# Editing a nanobody against tetratricopeptide repeat protein 7A

The target is tetratricopeptide repeat protein 7A: MITRTGRLLVRTGRVHLGEKVLRDAVQAHSTSHEAWSGLGEALQSRGSSQAPDCFLTALELEASCPIRPFTIIPREL

The starting nanobody, numbered sequentially along its chain: QVQLQESGGGLVQAGGSLRLSCAASGSISSFSRHTWYRQAPGKQREWVATMTSIGILIYASSVEGRFTLSRDNAKNTVYLQMNSLKPEDTAVYYCNLYDDYGRYWGQGTQVTVSS

Predicted complex (target, then binder):
């Protein structure tokens, strides 16, 4: 998986290469919370102020499929 | 500092369209993040869509294909174009801005979709 490769690169010190792979991952899989979290890790390791945006995006995507129902309320109108 | 003003809400029939605006007053970073949430009466607030600071647009599955984000940097305004509206889209819509200076919320704008 491209995301796992990018995260491994970041965690082993190849931060700029890992970041590039993770940017490609979010472009290809923009609804993947793992891809966004990985990009956040890459940006955080180089001190980018954009890292929180990626982590927040990952949280939004993960929360959009919570155990609690997304209510499309069936209703007579 | 930064204040957000939503506008463009209203009453519309199912299948119709509305365009919401979120205008920011003050200075905001070019890497700001803009998010729309909505809350129907008695429900939890629901994420709708985000324009990330790197320019990627993401949407909740319930609105994907129907809602579109855009931005006018000259006006510090983000738009949410809502097409093919359903009664289930009825809610107060809030915009949120996150940037280097902080997080900011608007007061909300009501959207009501009748059948």

Every structure and outcome here is a computed prediction, not a measurement.

## CDR2 and the surface around target W36

Step 1. What are the binder edits T52→F and I58→W likely to do to binding?

Prediction: Likely diminish it relative to the template, the best design so far. In CDR2, T52 rests against target W36, and I58 against target S30, T57 and L61. The variant has no reliable placement, so its contacts are unknown, but the aromatic rings may be too bulky.

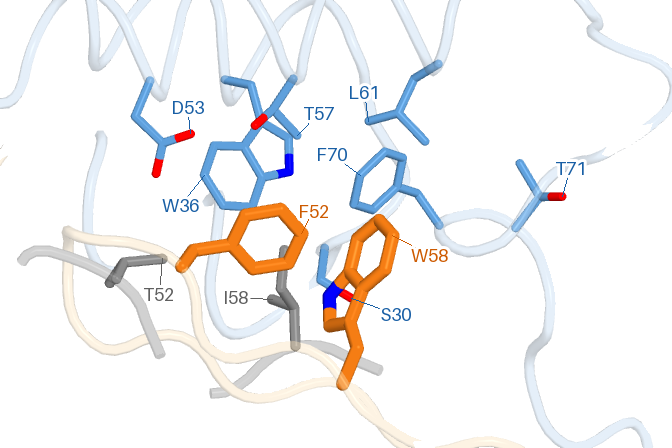
T52→F and I58→W near target W36, T57 and L61, with old side chains gray, new ones orange and target residues blue. These views use one predicted model apiece and draw its polar contacts as dashes; the text counts only contacts that most of the models share.

Step 2. How should S32→P, I54→D and I56→R affect target engagement?

Prediction: Probably much weaker engagement. S32 in CDR1 has no lasting contact, but I54 and I56 both lean on target W36, with I56 also reaching target V26 and Q27. No dependable complex emerges. Charges plausibly suit this greasy patch poorly, and proline may also distort CDR1.

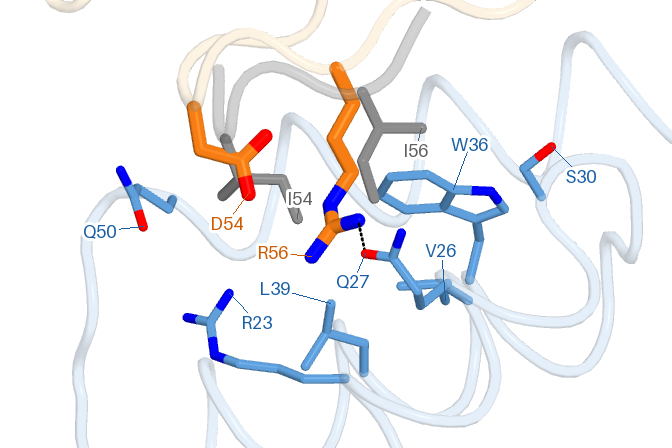
I54→D and I56→R near target V26, Q27 and W36.

Step 3. Is the variant with I54→S, I56→R and Y98→F a gain, a loss or neutral for binding?

Prediction: A large loss. The isoleucines covering target W36 again give way to polar side chains, while Y98 in CDR3, beside target P52 and L56, loses only its hydroxyl. With the pose uncertain, lost hydrophobic cover is the suspected cause.

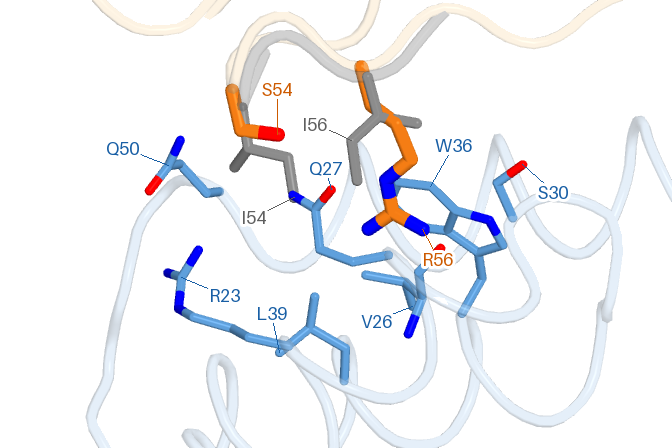
I54→S and I56→R, overlaid on the template's pose, near target V26 and W36.

## CDR1, CDR2 and the target helix bearing D53 and E60

Step 4. Does the variant with R33→Y and Y98→G bind more tightly than the template?

Prediction: No, binding is far weaker. R33 in CDR1 forms salt bridges with target D53 and E60 and hydrogen-bonds to target T57 and the D53 backbone. Tyrosine cannot supply that positive charge, and glycine removes the ring lying against target P52 and L56. The variant finds no trustworthy fit.

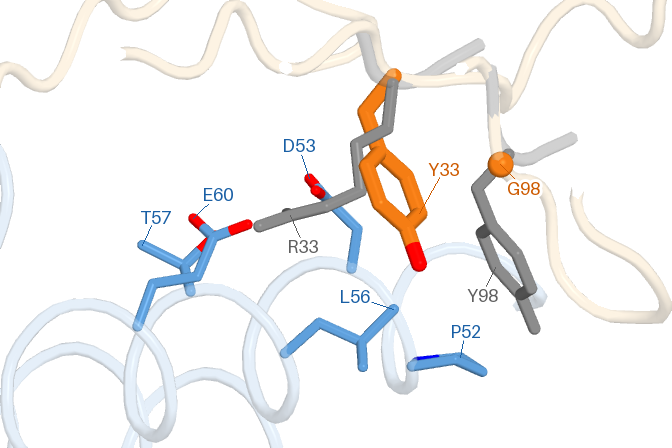
R33→Y and Y98→G, overlaid on the template's pose, near target D53, L56 and E60.

Step 5. What do T35→N, T52→Y and I54→E mean for binding?

Prediction: Steep decline. T35 in CDR1 only grazes target E60, whereas T52 and I54 both meet target W36. The new arrangement is unresolved. Crowding at 52 or a poorly accommodated charge at 54 could be responsible.

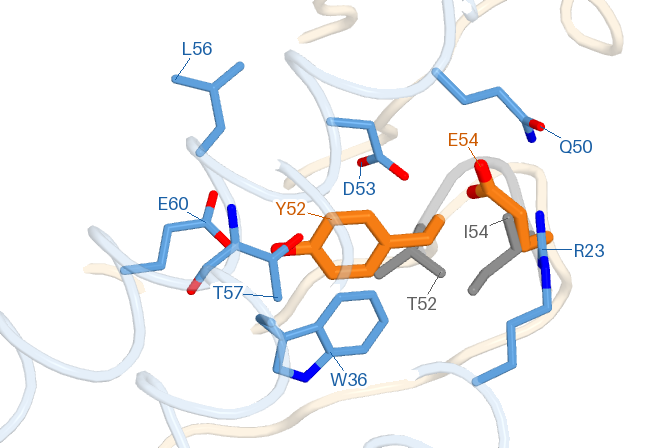
T52→Y and I54→E, overlaid on the template's pose, near target W36 and D53.

Step 6. What are T52→I, S53→N and I54→T likely to do to binding?

Prediction: Likely diminish it. Binder S53 hydrogen-bonds to target Q50 and D53, while its neighbors touch target W36. The variant cannot be placed with confidence. The longer asparagine may miss serine's bonding geometry, and threonine offers less nonpolar surface at 54.

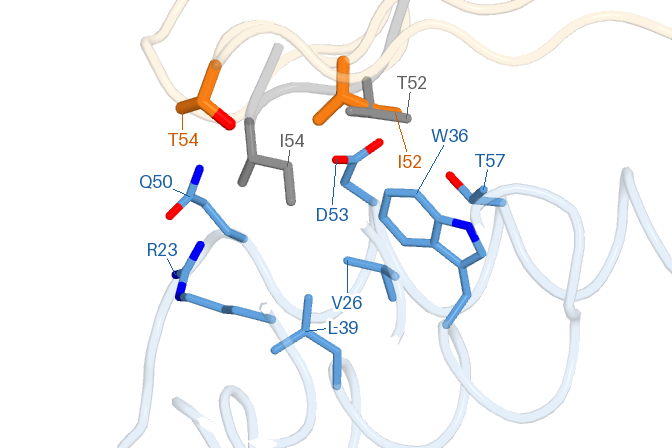
T52→I and I54→T, overlaid on the template's pose, near target W36, Q50 and D53.

Step 7. What follows for target engagement from T35→Y, I54→E and I58→K?

Prediction: Probably much weaker engagement. A large ring replaces T35 at the edge of target E60, and charges replace the isoleucines against target W36 and L61. No convincing pose remains. Burying charges is costly, which may explain the loss, although the tyrosine could also clash.

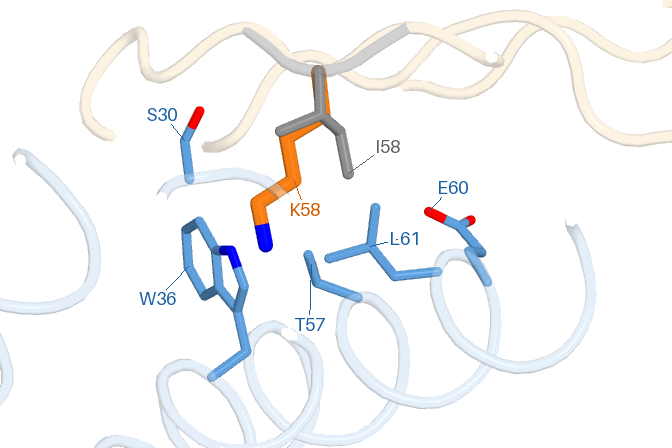
I58→K, overlaid on the template's pose, near target S30, T57 and L61.

Step 8. Do F31→I and R33→K amount to a gain, a loss or no change in binding?

Prediction: A loss. F31 in CDR1 lies against target Q50, and isoleucine is smaller. Lysine keeps the charge R33 offers to target D53 and E60, but lacks arginine's broad hydrogen-bonding group. Charge alone may be insufficient, though the uncertain pose and accompanying edit leave this open.

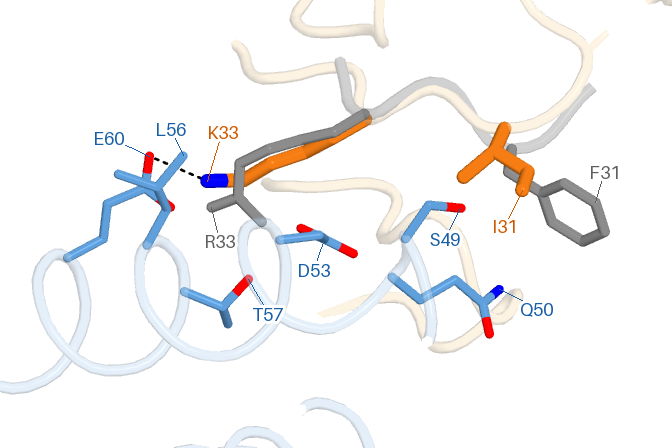
F31→I and R33→K near target Q50, D53 and E60.

Step 9. Do R33→I, I54→V and R103→I give tighter binding than the template?

Prediction: No, far weaker, with no well-defined complex. Valine shortens the side chain touching target W36, and R103 in CDR3 only brushes target L56. The likeliest damage is at 33, where isoleucine can form no salt bridge with target D53 or E60.

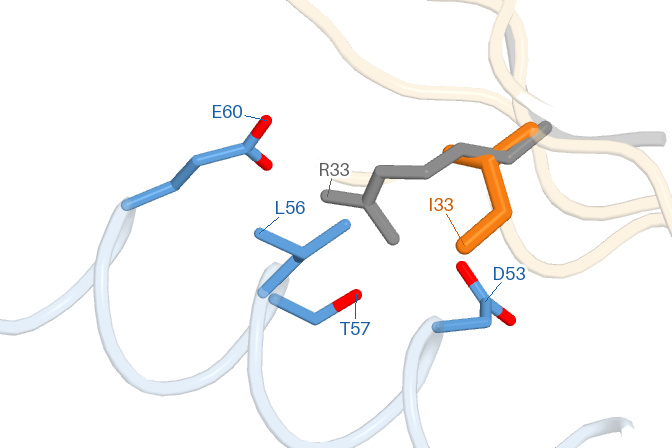
R33→I, overlaid on the template's pose, near target D53, T57 and E60.

## The flanks of CDR2 and target V26, T57 and E60

Step 10. Briefly, what is the binding consequence of T50→Y and I56→W?

Prediction: Sharp decline. T50 in CDR2 hydrogen-bonds to target E60, and tyrosine would carry its hydroxyl much farther out. Tryptophan keeps 56 hydrophobic but may overfill the space by target V26, Q27 and W36. The placement is too doubtful to tell which matters.

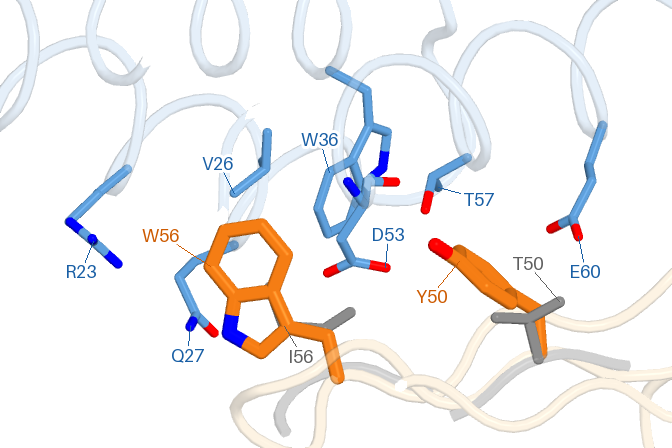
T50→Y and I56→W, overlaid on the template's pose, near target V26, W36 and E60.

Step 11. What are I56→R and Y98→L likely to do to binding?

Prediction: Likely diminish it. Leucine keeps a nonpolar group where Y98 meets target P52 and L56, while arginine brings charge to the patch at target V26 and W36. The pose is again unsettled. Every variant carrying R56 has fared worse, which casts suspicion on that edit.

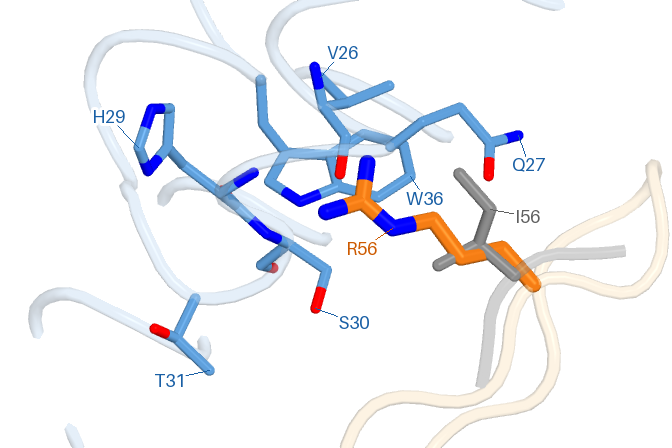
I56→R, overlaid on the template's pose, near target V26, Q27 and W36.

Step 12. How should T52→N and I56→F affect target engagement?

Prediction: Probably much stronger engagement. Position 52 trades its contact with target W36 for a hydrogen bond to target T57. F56 keeps the contacts with target V26, Q27 and W36 and adds target S30. A flat ring seems to cover this patch well while the small amide finds a polar partner, though neither edit is tested alone. Both enter the template.

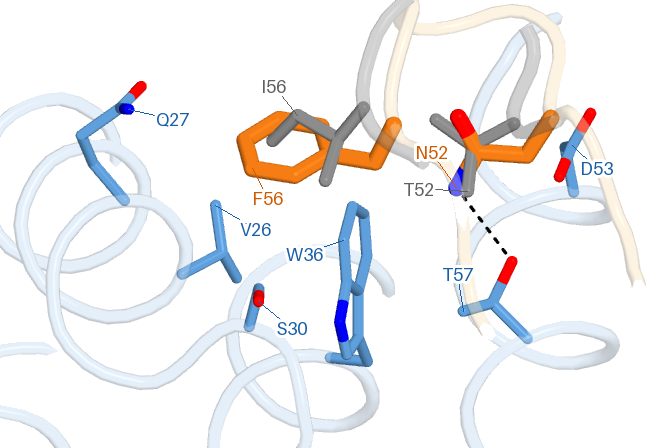
T52→N and I56→F near target V26, S30, W36 and T57.

## The CDR loops and the target surface from Q50 to L61

Step 13. Is the variant with I54→L, D100→Y and R103→T a gain, a loss or neutral for binding?

Prediction: Essentially neutral, so the template stays. I54 now touches target C54, and leucine extends this to target W36 and Q50. In CDR3, position 100 has no persistent contact before or after, and 103 loses a faint one with target L77. The wider contact at 54 brings no net benefit here.

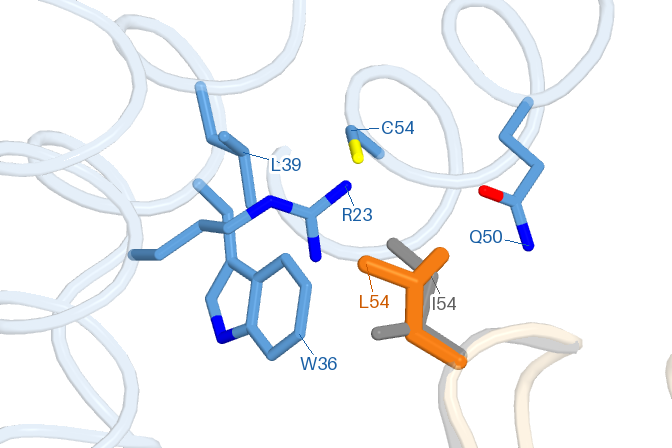
I54→L near target W36, Q50 and C54.

Step 14. With R33→Y, N52→Q and I58→V, does the binder hold the target more tightly than the template does?

Prediction: No, much more weakly, and without a credible pose. Tyrosine forfeits the salt bridges to target D53 and E60. Glutamine may overshoot target T57, the partner of N52, and valine offers less surface to target T57 and L61.

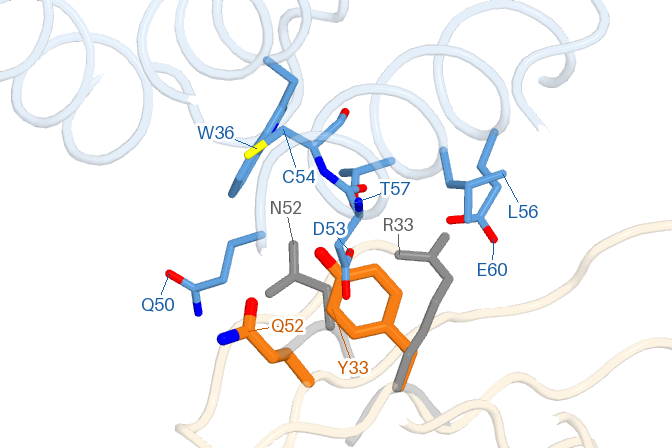
R33→Y and N52→Q, overlaid on the template's pose, near target D53, T57 and E60.

Step 15. In short, what do T50→V and N52→L mean for binding?

Prediction: Major decline. Both edits roughly preserve size but remove the polar groups that hydrogen-bond to target E60 and T57, respectively. The variant's position is unclear, yet the result suggests that shape alone is not enough here.

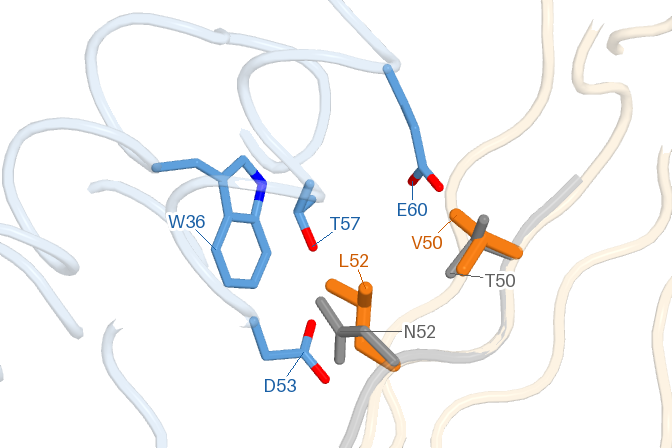
T50→V and N52→L, overlaid on the template's pose, near target T57 and E60.

Step 16. What are N52→D and I58→R likely to do to binding?

Prediction: Likely diminish it greatly. Aspartate loses the amide donor available to target T57 and brings negative charge near target D53. Arginine replaces a nonpolar contact with target T57 and L61. Either could be at fault, and no firm pose distinguishes them.

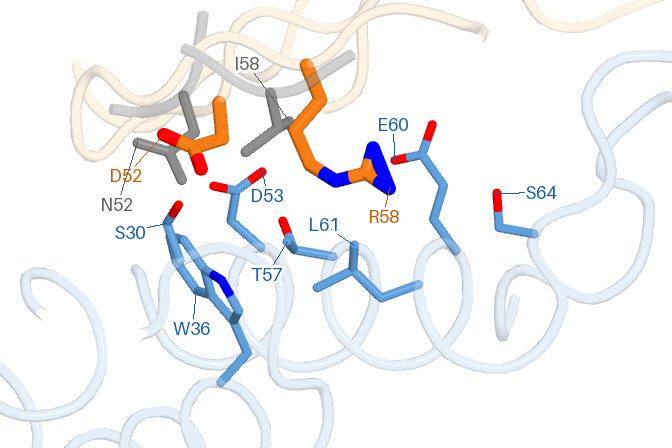
N52→D and I58→R near target D53, T57 and L61.

Step 17. What follows for target engagement from F31→E, I54→L and Y98→L?

Prediction: Probably stronger engagement, and all three edits join the template. L54 meets target Q50, D53 and C54, where isoleucine reaches only C54. Position 31 goes from no stable contact to skimming target Q50, while L98 keeps just a slight touch on target L56. Leucine may fit better at 54, but it also appears in the neutral step 13, so the contacts do not fully explain the gain.

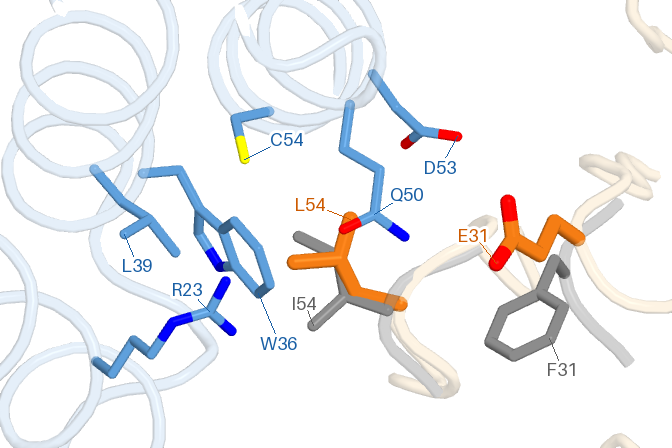
F31→E and I54→L near target Q50, D53 and C54.

Step 18. Would you label N52→V with L54→R a gain, a loss or neutral for binding?

Prediction: A heavy loss. Valine's side chain cannot hydrogen-bond to target T57, and arginine puts a long, charged group where leucine nestles against target Q50, D53 and C54. No reliable complex forms, so the nearby acid apparently offers too little compensation.

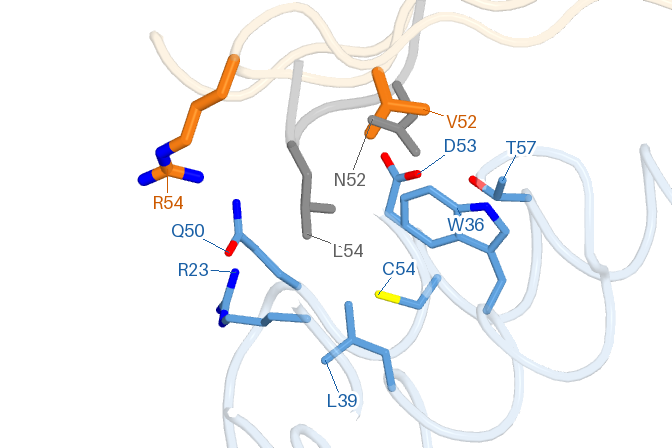
N52→V and L54→R, overlaid on the template's pose, near target D53, C54 and T57.

Step 19. Does the variant with R33→S and L54→I bind more tightly than the template?

Prediction: No, binding is far weaker. S33 hydrogen-bonds to target D53 but loses the salt bridges and the contacts with target L56 and T57. I54 keeps target Q50 and C54, exchanging D53 for W36. The binder shifts: its Y37 replaces T50 as a partner of target E60, its E31 bonds to target S49, and its I58 leaves target T57. Since earlier templates tolerate I54, losing arginine is the likelier cause.

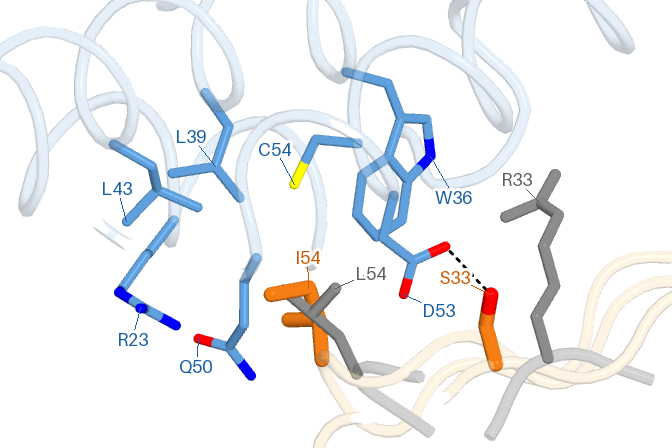
R33→S and L54→I near target W36, Q50, D53 and C54.

## The whole interface

The best design comes from step 17 and carries F31→E, T52→N, I54→L, I56→F and Y98→L. It is predicted to bind far better than the start, with moderate confidence in its interface.

Its sequence is: QVQLQESGGGLVQAGGSLRLSCAASGSISSESRHTWYRQAPGKQREWVATMNSLGFLIYASSVEGRFTLSRDNAKNTVYLQMNSLKPEDTAVYYCNLLDDYGRYWGQGTQVTVSS

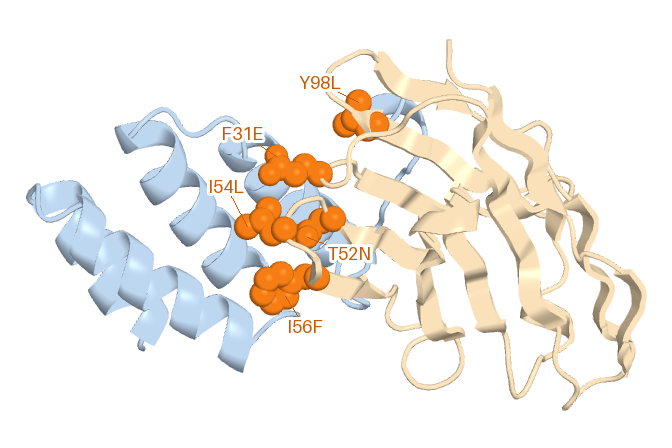
The final complex, with the target pale blue, the binder pale orange and side chains that differ from the start as orange spheres.

The predictions favor a polar center facing the target's helix. Binder R33 pairs with target D53 and E60, while the short polar T50, N52 and S53 hydrogen-bond to target E60, T57 and D53, respectively. Around these they favor hydrophobic side chains: leucine at 54 by target Q50 and C54, phenylalanine at 56 over target V26 and W36, and isoleucine at 58 against target L61. In the framework, W47 rests against target E60 and S64, and S61 hydrogen-bonds to target S64. Binder positions 31 and 98 contribute little direct contact.

The predictions disfavor replacing R33, placing charge at 54, 56 or 58, and putting bulky or nonpolar side chains at 50 or 52. Because every step combines edits, these preferences are inferred from patterns across the variants.